# Substitutions in a nanobody against an archaeal CTLH domain-containing protein

The target is a CTLH domain-containing protein from Archaea, possibly just one domain of it.

Target sequence: MVEPGLTHRFPMLRRAIEHQVVQGRFDESLRLVEELFSLAPDDAGLSKLKARFAADLVKRAVQAQKIEAASRIVELFESKVPAAHLGDQERQALKRAKEDLVSL

The site spans two mostly helical stretches of the target and mixes hydrophobic side chains with charged ones.

Starting nanobody: QLQLQESGPGLVKPSETLSLTCTVSGGSIRIGVALWGWIRQPPGKGLEWIGHISYSGSANYNPSLENRVTISVDTSKNQFSLKLSSVTAADTAVYYCANYLKEYPGGVELGYRGQGTLVTVSS

Modelled complex:
């Protein structure tokens, strides 16, 4: 299902988050991250894009030593995005991200 | 590398409180996707889950023990603890501290575990 405003909103939020993350502002980005993960919760295709973006953000947050922010990103994703929308690859990527957080 | 180390008295008298501390090193206890907990193995028996706690203080306990068990966290020391009150000989066991990963959509998966410490309840 495609709604014009929601389709436009996802890439705009992603770019806004990217702008903050490039500046190292992971904690400041969390409100936008929550909004992005909340967008169109019934859209399974979008959920897969959210999962890939979440995995990327977590990796970058860990690399920047922002471990608590990385954990919050995973927590926000799992609270907002239905597990049923994800395939095995997305589930494994999130599991690996969580393992990395705990073993650092 | 993350490491978990149990410490505390190895001998506890009946009716007293068993008290153990787990020190976390090589990583931070302040990780929201993780839970910190305790399991035990009485002699000749299988592993028994005691409970776990989030770093913010939200705990879950084995219903068979919940009347006697408290798990606490001290994030400033990177430690968490177990208190088990009113012990009897049945509480003699090897006690392990452990971490868990929160599973999606729910549940937990065991991660790292300490080497264990024997606690004997005896007069």
């Amino acid at each position: 299902m495609v709604e014009p405003g929601l389709t436009h909103r996802f890439p705009m939020l992603r770019r806004a988050i990217e702008h903050q993350v490039v500046q190292g502002r992971f904690d400041e980005s969390l409100r936008l991250v929550e909004e992005l993960f909340s967008l169109a919760p019934d859209d399974a295709g979008l959920s897969k894009l959210k999962a890939r973006f979440a995995a990327d953000l977590v990796k970058r947050a860990v690399q920047a030593q922002k471990i608590e922010a990385a954990s919050r990103i995973v927590e926000l994703f799992e609270s907002k995005v239905p597990a049923a929308h994800l395939g095995d690859q997305e589930r494994q990527a999130l599991k690996r991200a969580k393992e990395d957080l705990v073993s650092l | 590398q993350l490491q978990l180390q149990e410490s505390g008295p190895g001998l506890v008298k009946p009716s007293e409180t068993l008290s153990l501390t787990c020190t976390v090193s090589g990583g931070s206890i302040r990780i929201g996707v993780a839970l910190w907990g305790w399991i035990r193995q009485p002699p000749g028996k299988g592993l028994e889950w005691i409970g776990h706690i989030s770093y913010s203080g939200s705990a879950n306990y084995n219903p068979s023990l919940e009347n006697r068990v408290t798990i606490s966290v001290d994030t400033s020391k990177n430690q968490f603890s177990l208190k088990l009150s009113s012990v009897t000989a049945a509480d003699t066991a090897v006690y392990y501290c452990a971490n868990y990963l929160k599973e999606y959509p729910g549940g937990v998966e065991l991660g790292y575990r300490g080497q264990g410490t024997l606690v004997t309840v005896s007069s």

Residues are numbered sequentially along each chain, without an antibody numbering scheme. All structures and binding effects here are computed, and none is measured. Each trial alters the parent, meaning the best binder so far, and only improvements carry forward.

## Trial 1: Pro105→Glu

Problem: Pro105 lies in CDR3 of the starting nanobody, which has no reliable placement on the target. What does glutamate do here?

Solution: The modelled interaction becomes much stronger, making this variant the parent. Glu105 rests against target Ala83. That contact seems too modest to explain the gain, so removing proline may also free the loop to fit.

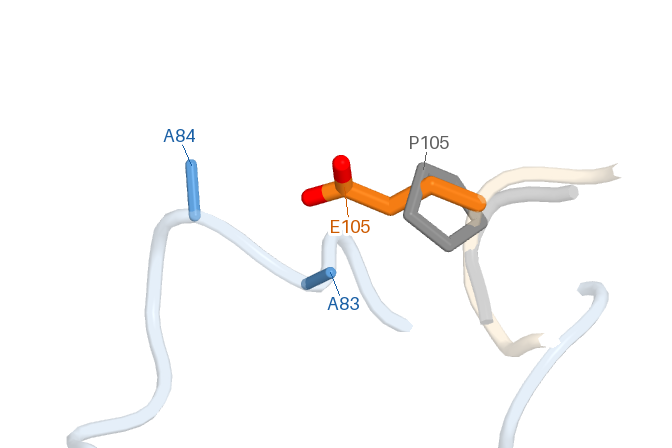
Pro105→Glu near target Ala83 and Ala84, with the old side chain gray, the new one orange and target residues blue. Throughout, dashed lines are the polar contacts of just the one model drawn; only those that persist from model to model count as bonds in the text.

## Trial 2: Glu103→Tyr and Glu109→Trp

Problem: In CDR3, Glu103 grazes target Lys98, and Glu109 forms a salt bridge with target Lys95. How do two aromatics compare?

Solution: Predicted binding is far weaker. Tyr103 brushes both lysines, while Trp109 lies against them and target Glu99. The added packing may not repay the lost salt bridge, though neither substitution is tested alone.

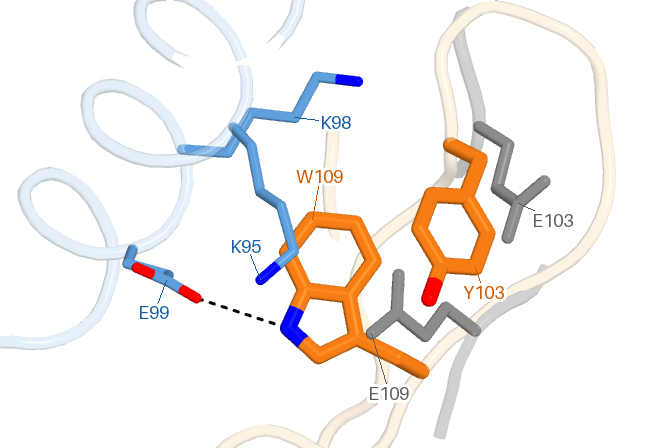
Glu103→Tyr and Glu109→Trp with target Lys95, Lys98 and Glu99.

## Trial 3: Lys102→Asp

Problem: Lys102 in CDR3 makes a backbone hydrogen bond to target Lys98. What follows from reversing its charge?

Solution: The modelled interaction weakens sharply, and no dependable pose remains. Aspartate may be repelled by nearby target Glu75.

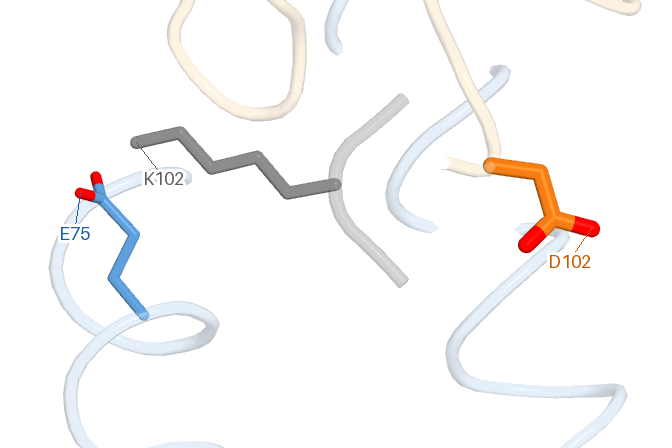
Lys102→Asp, overlaid on the parent's pose, near target Glu75.

## Trial 4: Arg30→Glu

Problem: Arg30 in CDR1 lies against target Glu68 and forms a salt bridge with it. How does glutamate fare?

Solution: Computed binding is much weaker, and the binder's placement becomes uncertain. An attractive charge pair has probably turned repulsive.

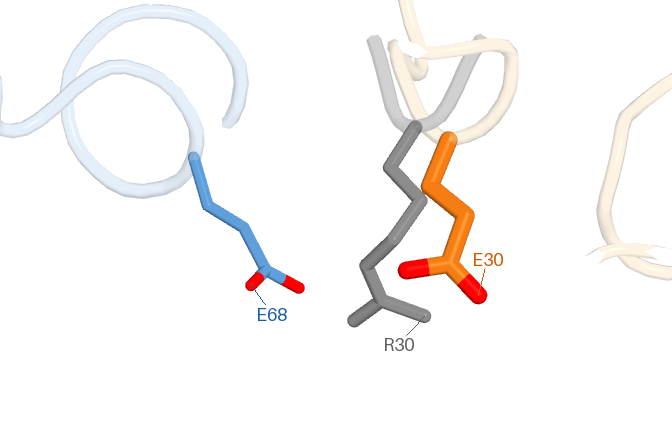
Arg30→Glu beside target Glu68.

## Trial 5: Gly32→Asn and Tyr104→Met

Problem: Gly32 in CDR1 makes a backbone hydrogen bond to target Ser71. Tyr104 in CDR3 nestles among target Phe77, Glu78, Ala83, Leu86 and Leu94, hydrogen bonding to the backbone of target Val81. What if both change?

Solution: The modelled interaction gets far weaker, with no settled pose. Asparagine may crowd the helix, and methionine lacks tyrosine's ring and hydroxyl, but their effects cannot be separated here.

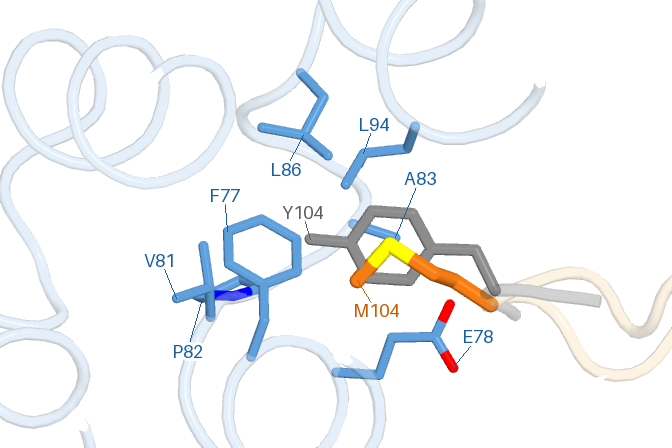
Tyr104→Met among target Phe77, Glu78, Val81, Ala83 and Leu86.

## Trial 6: Tyr104→Met and Tyr112→Asn

Problem: Tyr104 occupies the patch around target Phe77, while Tyr112, also in CDR3, skims target Ser103. What does replacing both tyrosines do?

Solution: Predicted binding drops steeply. Met104 keeps most of the packing but loses target Leu94 and the hydrogen bond to target Val81, and Asn112 just reaches target Val102. The lost bond plausibly matters, although either substitution could contribute.

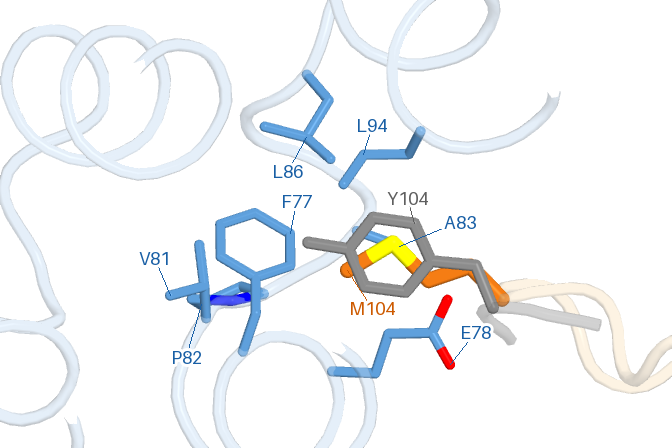
Tyr104→Met with target Phe77, Val81, Leu86 and Leu94.

## Trial 7: Val33→Ile

Problem: Val33 in CDR1 touches target Val74 and Lys98 and makes a backbone hydrogen bond to target Ser71. What does one more carbon do?

Solution: It greatly weakens the modelled interaction. Ile33 keeps those contacts and adds target Leu101 and Val102, so the contacts do not explain the result.

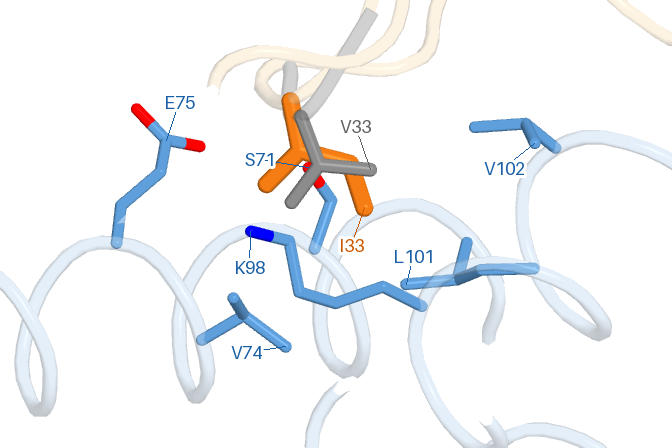
Val33→Ile with target Ser71, Val74, Lys98, Leu101 and Val102.

## Trial 8: Asn99→Arg

Problem: Asn99 in CDR3 has only a glancing contact with target Val102. How does the longer arginine compare?

Solution: The computed interaction is much weaker. Arg99 presses against target Val102 and hydrogen bonds to its backbone, but packing is lost between binder Arg30 and target Glu68, and between binder Leu101 and target Lys98. Accommodating arginine may shift both loops.

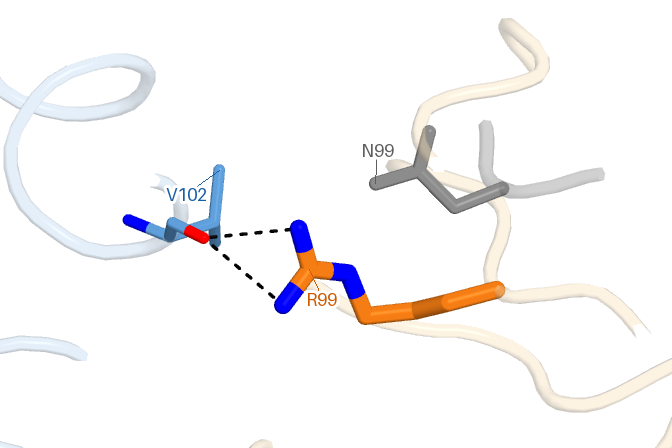
Asn99→Arg beside target Val102.

## Trial 9: Val33→Phe

Problem: The parent's Val33 meets target Ser71, Val74 and Lys98. What happens with an aromatic ring here?

Solution: Predicted binding is essentially unchanged. Phe33 reaches target Leu101 and Val102, and binder Lys102 gains a salt bridge with target Glu75. However, the backbone bond to target Ser71 goes, as does binder Leu101's packing against target Lys98. Gains and losses may cancel, and size alone cannot explain isoleucine's result.

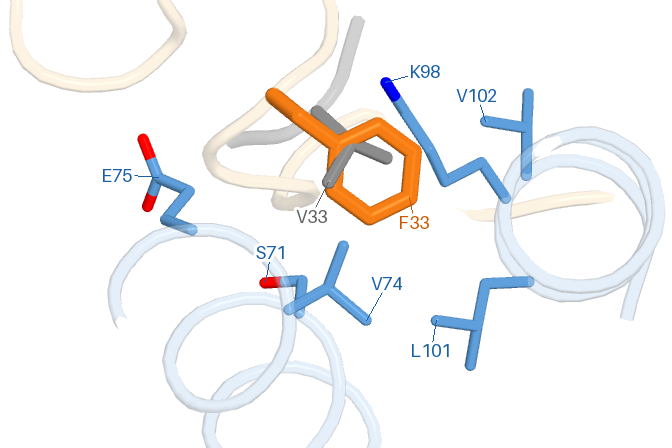
Val33→Phe with target Ser71, Val74, Glu75, Lys98, Leu101 and Val102.

## Trial 10: Ile31→Leu and Ala34→Leu

Problem: In CDR1, Ile31 rests on target Ile67, and Ala34 scarcely reaches target Val102. What do two leucines do?

Solution: The modelled interaction gets stronger, and both join the parent. Leu31 contacts target Ile67, Glu68 and Ser71, while Leu34 sits against target Val102. New hydrogen bonds link binder Gly32's backbone to target Glu75 and binder Tyr112 to target Ser103's backbone. Together the leucines appear to seat the binder more snugly.

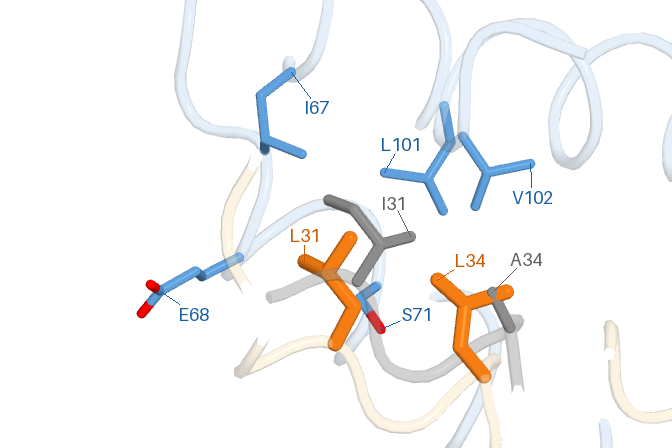
Ile31→Leu and Ala34→Leu with target Ile67, Glu68, Ser71 and Val102.

## Trial 11: Gly32→Lys

Problem: Gly32 now makes backbone hydrogen bonds to target Ser71 and Glu75. What does a positive side chain bring?

Solution: Predicted binding weakens greatly, leaving no clear pose. Despite the nearby acid, there may be no room for a side chain, which would also fit the Asn32 variant.

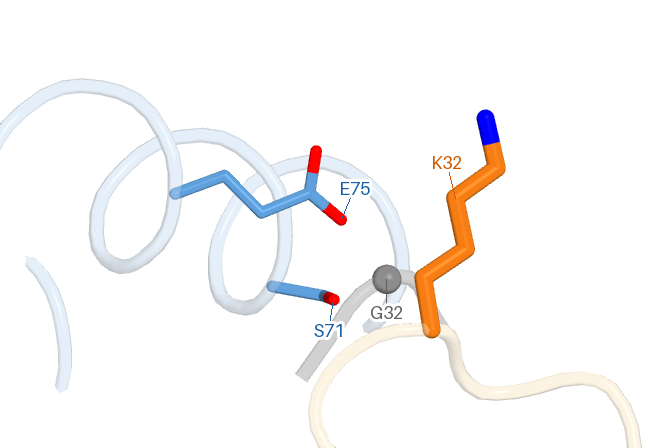
Gly32→Lys near target Ser71 and Glu75.

## Trial 12: Leu34→Arg

Problem: Leu34 leans on target Val102. How does arginine behave there?

Solution: The modelled interaction is far weaker, and the binder cannot be placed reliably. A long, charged group probably suits this nonpolar contact poorly.

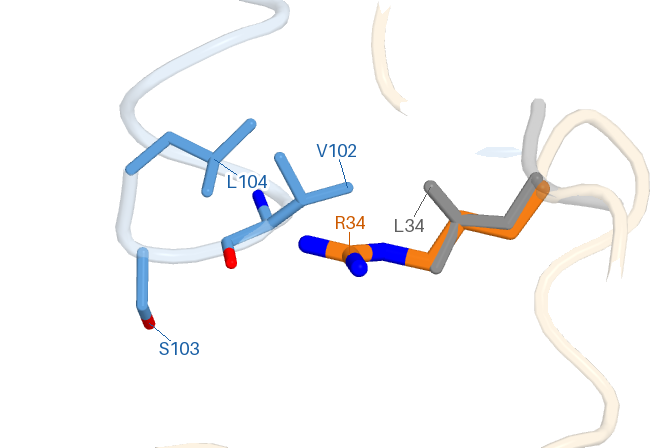
Leu34→Arg, overlaid on the parent's pose, with target Val102, Ser103 and Leu104.

## Trial 13: Leu101→Asp

Problem: The binder's Leu101, in CDR3, lies against target Lys98 and Leu104. What happens with an acid beside that lysine?

Solution: Computed binding falls sharply, with no trustworthy pose. Leucine likely covers the lysine's hydrocarbon stem, a role that short, charged aspartate cannot fill.

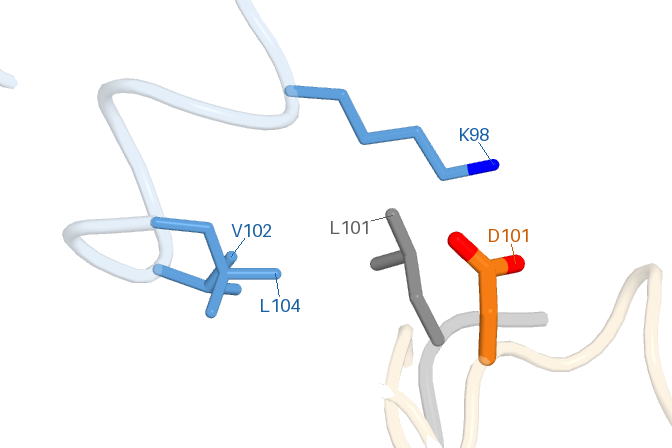
Leu101→Asp, overlaid on the parent's pose, with target Lys98, Val102 and Leu104.

## Trial 14: Tyr104→Leu

Problem: Tyr104 contacts target Phe77, Glu78, Ala83 and Leu86 and hydrogen bonds to target Val81's backbone. How does leucine compare?

Solution: A much weaker modelled interaction results. The new leucine touches target Glu78, Ala83 and Arg91, but loses the hydrogen bond and the packing with target Phe77 and Leu86. Together with the methionine variants, this suggests that the patch favors tyrosine's ring and hydroxyl.

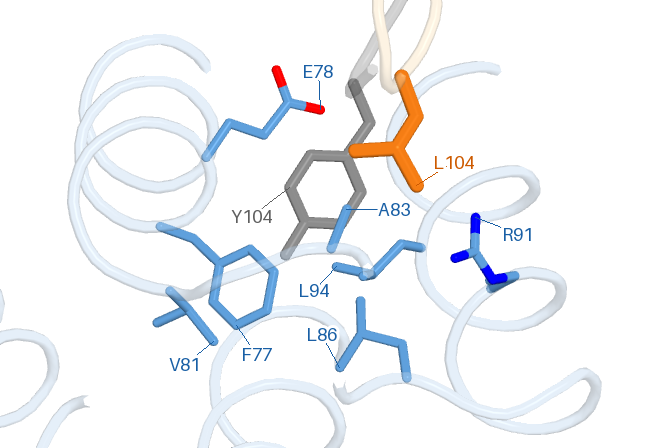
Tyr104→Leu with target Phe77, Glu78, Val81, Ala83, Leu86 and Arg91.

## Trial 15: Glu103→Leu

Problem: Glu103 lightly touches target Lys98. What does a nonpolar replacement do?

Solution: Predicted binding strengthens, and Leu103 enters the parent. It only brushes target Lys95 and Lys98, so the contacts leave the gain unexplained.

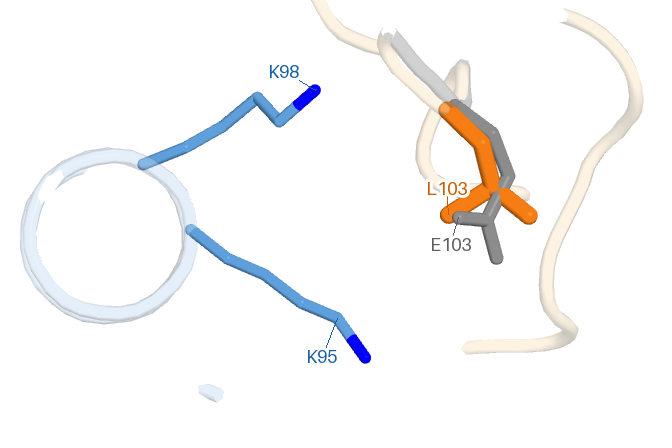
Glu103→Leu near target Lys95 and Lys98.

## Trial 16: Leu31→Ile and Glu105→Gly

Problem: Leu31 contacts target Ile67, Glu68 and Ser71, and Glu105 now forms a salt bridge with target Arg91. What follows from changing both?

Solution: The modelled interaction weakens greatly. Ile31 misses target Ser71, Gly105 makes no lasting contact, and binder Gly32 and Tyr112 lose their hydrogen bonds to target Glu75 and Ser103, respectively. Both the missing salt bridge and a looser CDR1 may contribute.

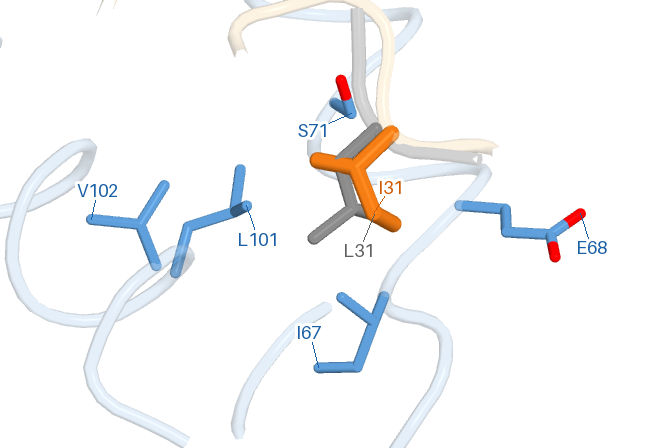
Leu31→Ile with target Ile67, Glu68 and Ser71.

## Trial 17: Leu31→Ile and Leu34→Ile

Problem: Leu31 spans target Ile67, Glu68 and Ser71, while Leu34 meets target Val102. How do their isomers fare?

Solution: Predicted binding is far weaker. Ile34 still touches target Val102, but Ile31 again misses target Ser71, and binder Gly32 loses its bond to target Glu75. Branching nearer the backbone may disturb CDR1, though neither substitution is isolated.

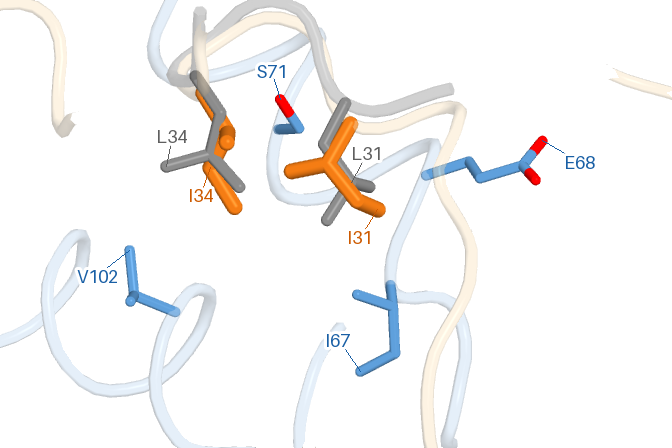
Leu31→Ile and Leu34→Ile with target Ile67, Glu68, Ser71 and Val102.

## What this target wants from a binder

The best design comes from trial 15 and carries Ile31→Leu, Ala34→Leu, Glu103→Leu and Pro105→Glu. Its interface is confidently predicted, and its modelled interaction is far stronger than the starting nanobody's.

Final sequence: QLQLQESGPGLVKPSETLSLTCTVSGGSIRLGVLLWGWIRQPPGKGLEWIGHISYSGSANYNPSLENRVTISVDTSKNQFSLKLSSVTAADTAVYYCANYLKLYEGGVELGYRGQGTLVTVSS

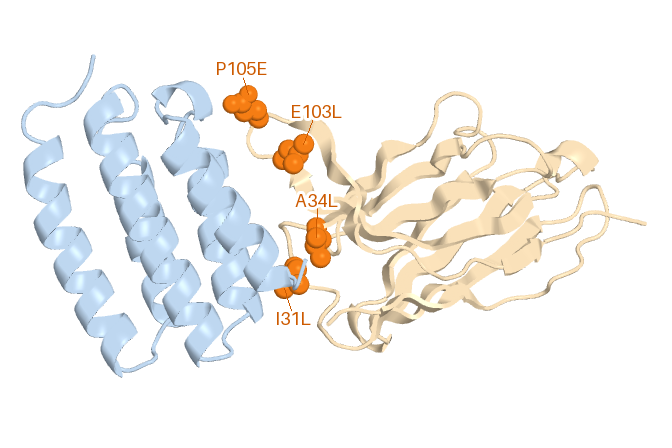
The final complex, with the target pale blue, the binder pale orange and side chains that differ from the start as orange spheres.

In CDR1, the predictions favor a positive Arg30 facing target Glu68, a tiny Gly32 beside target Ser71 and Glu75, and leucines at 31 and 34 against target Ile67 and Val102. Binder position 33 accepts valine or phenylalanine.

In CDR3, they favor Tyr104 for both packing and hydrogen bonding, nonpolar leucines at 101 and 103, and lysine at 102. Glutamates at 105 and 109 pair with target Arg91 and Lys95.

The predictions argue against acids at binder positions 30, 101 and 102, arginine at 34 or 99, a larger residue at 32, and isoleucine at 33 or in place of the CDR1 leucine pair. Extra contacts alone are a poor guide, especially when they cost an existing salt bridge or packing elsewhere.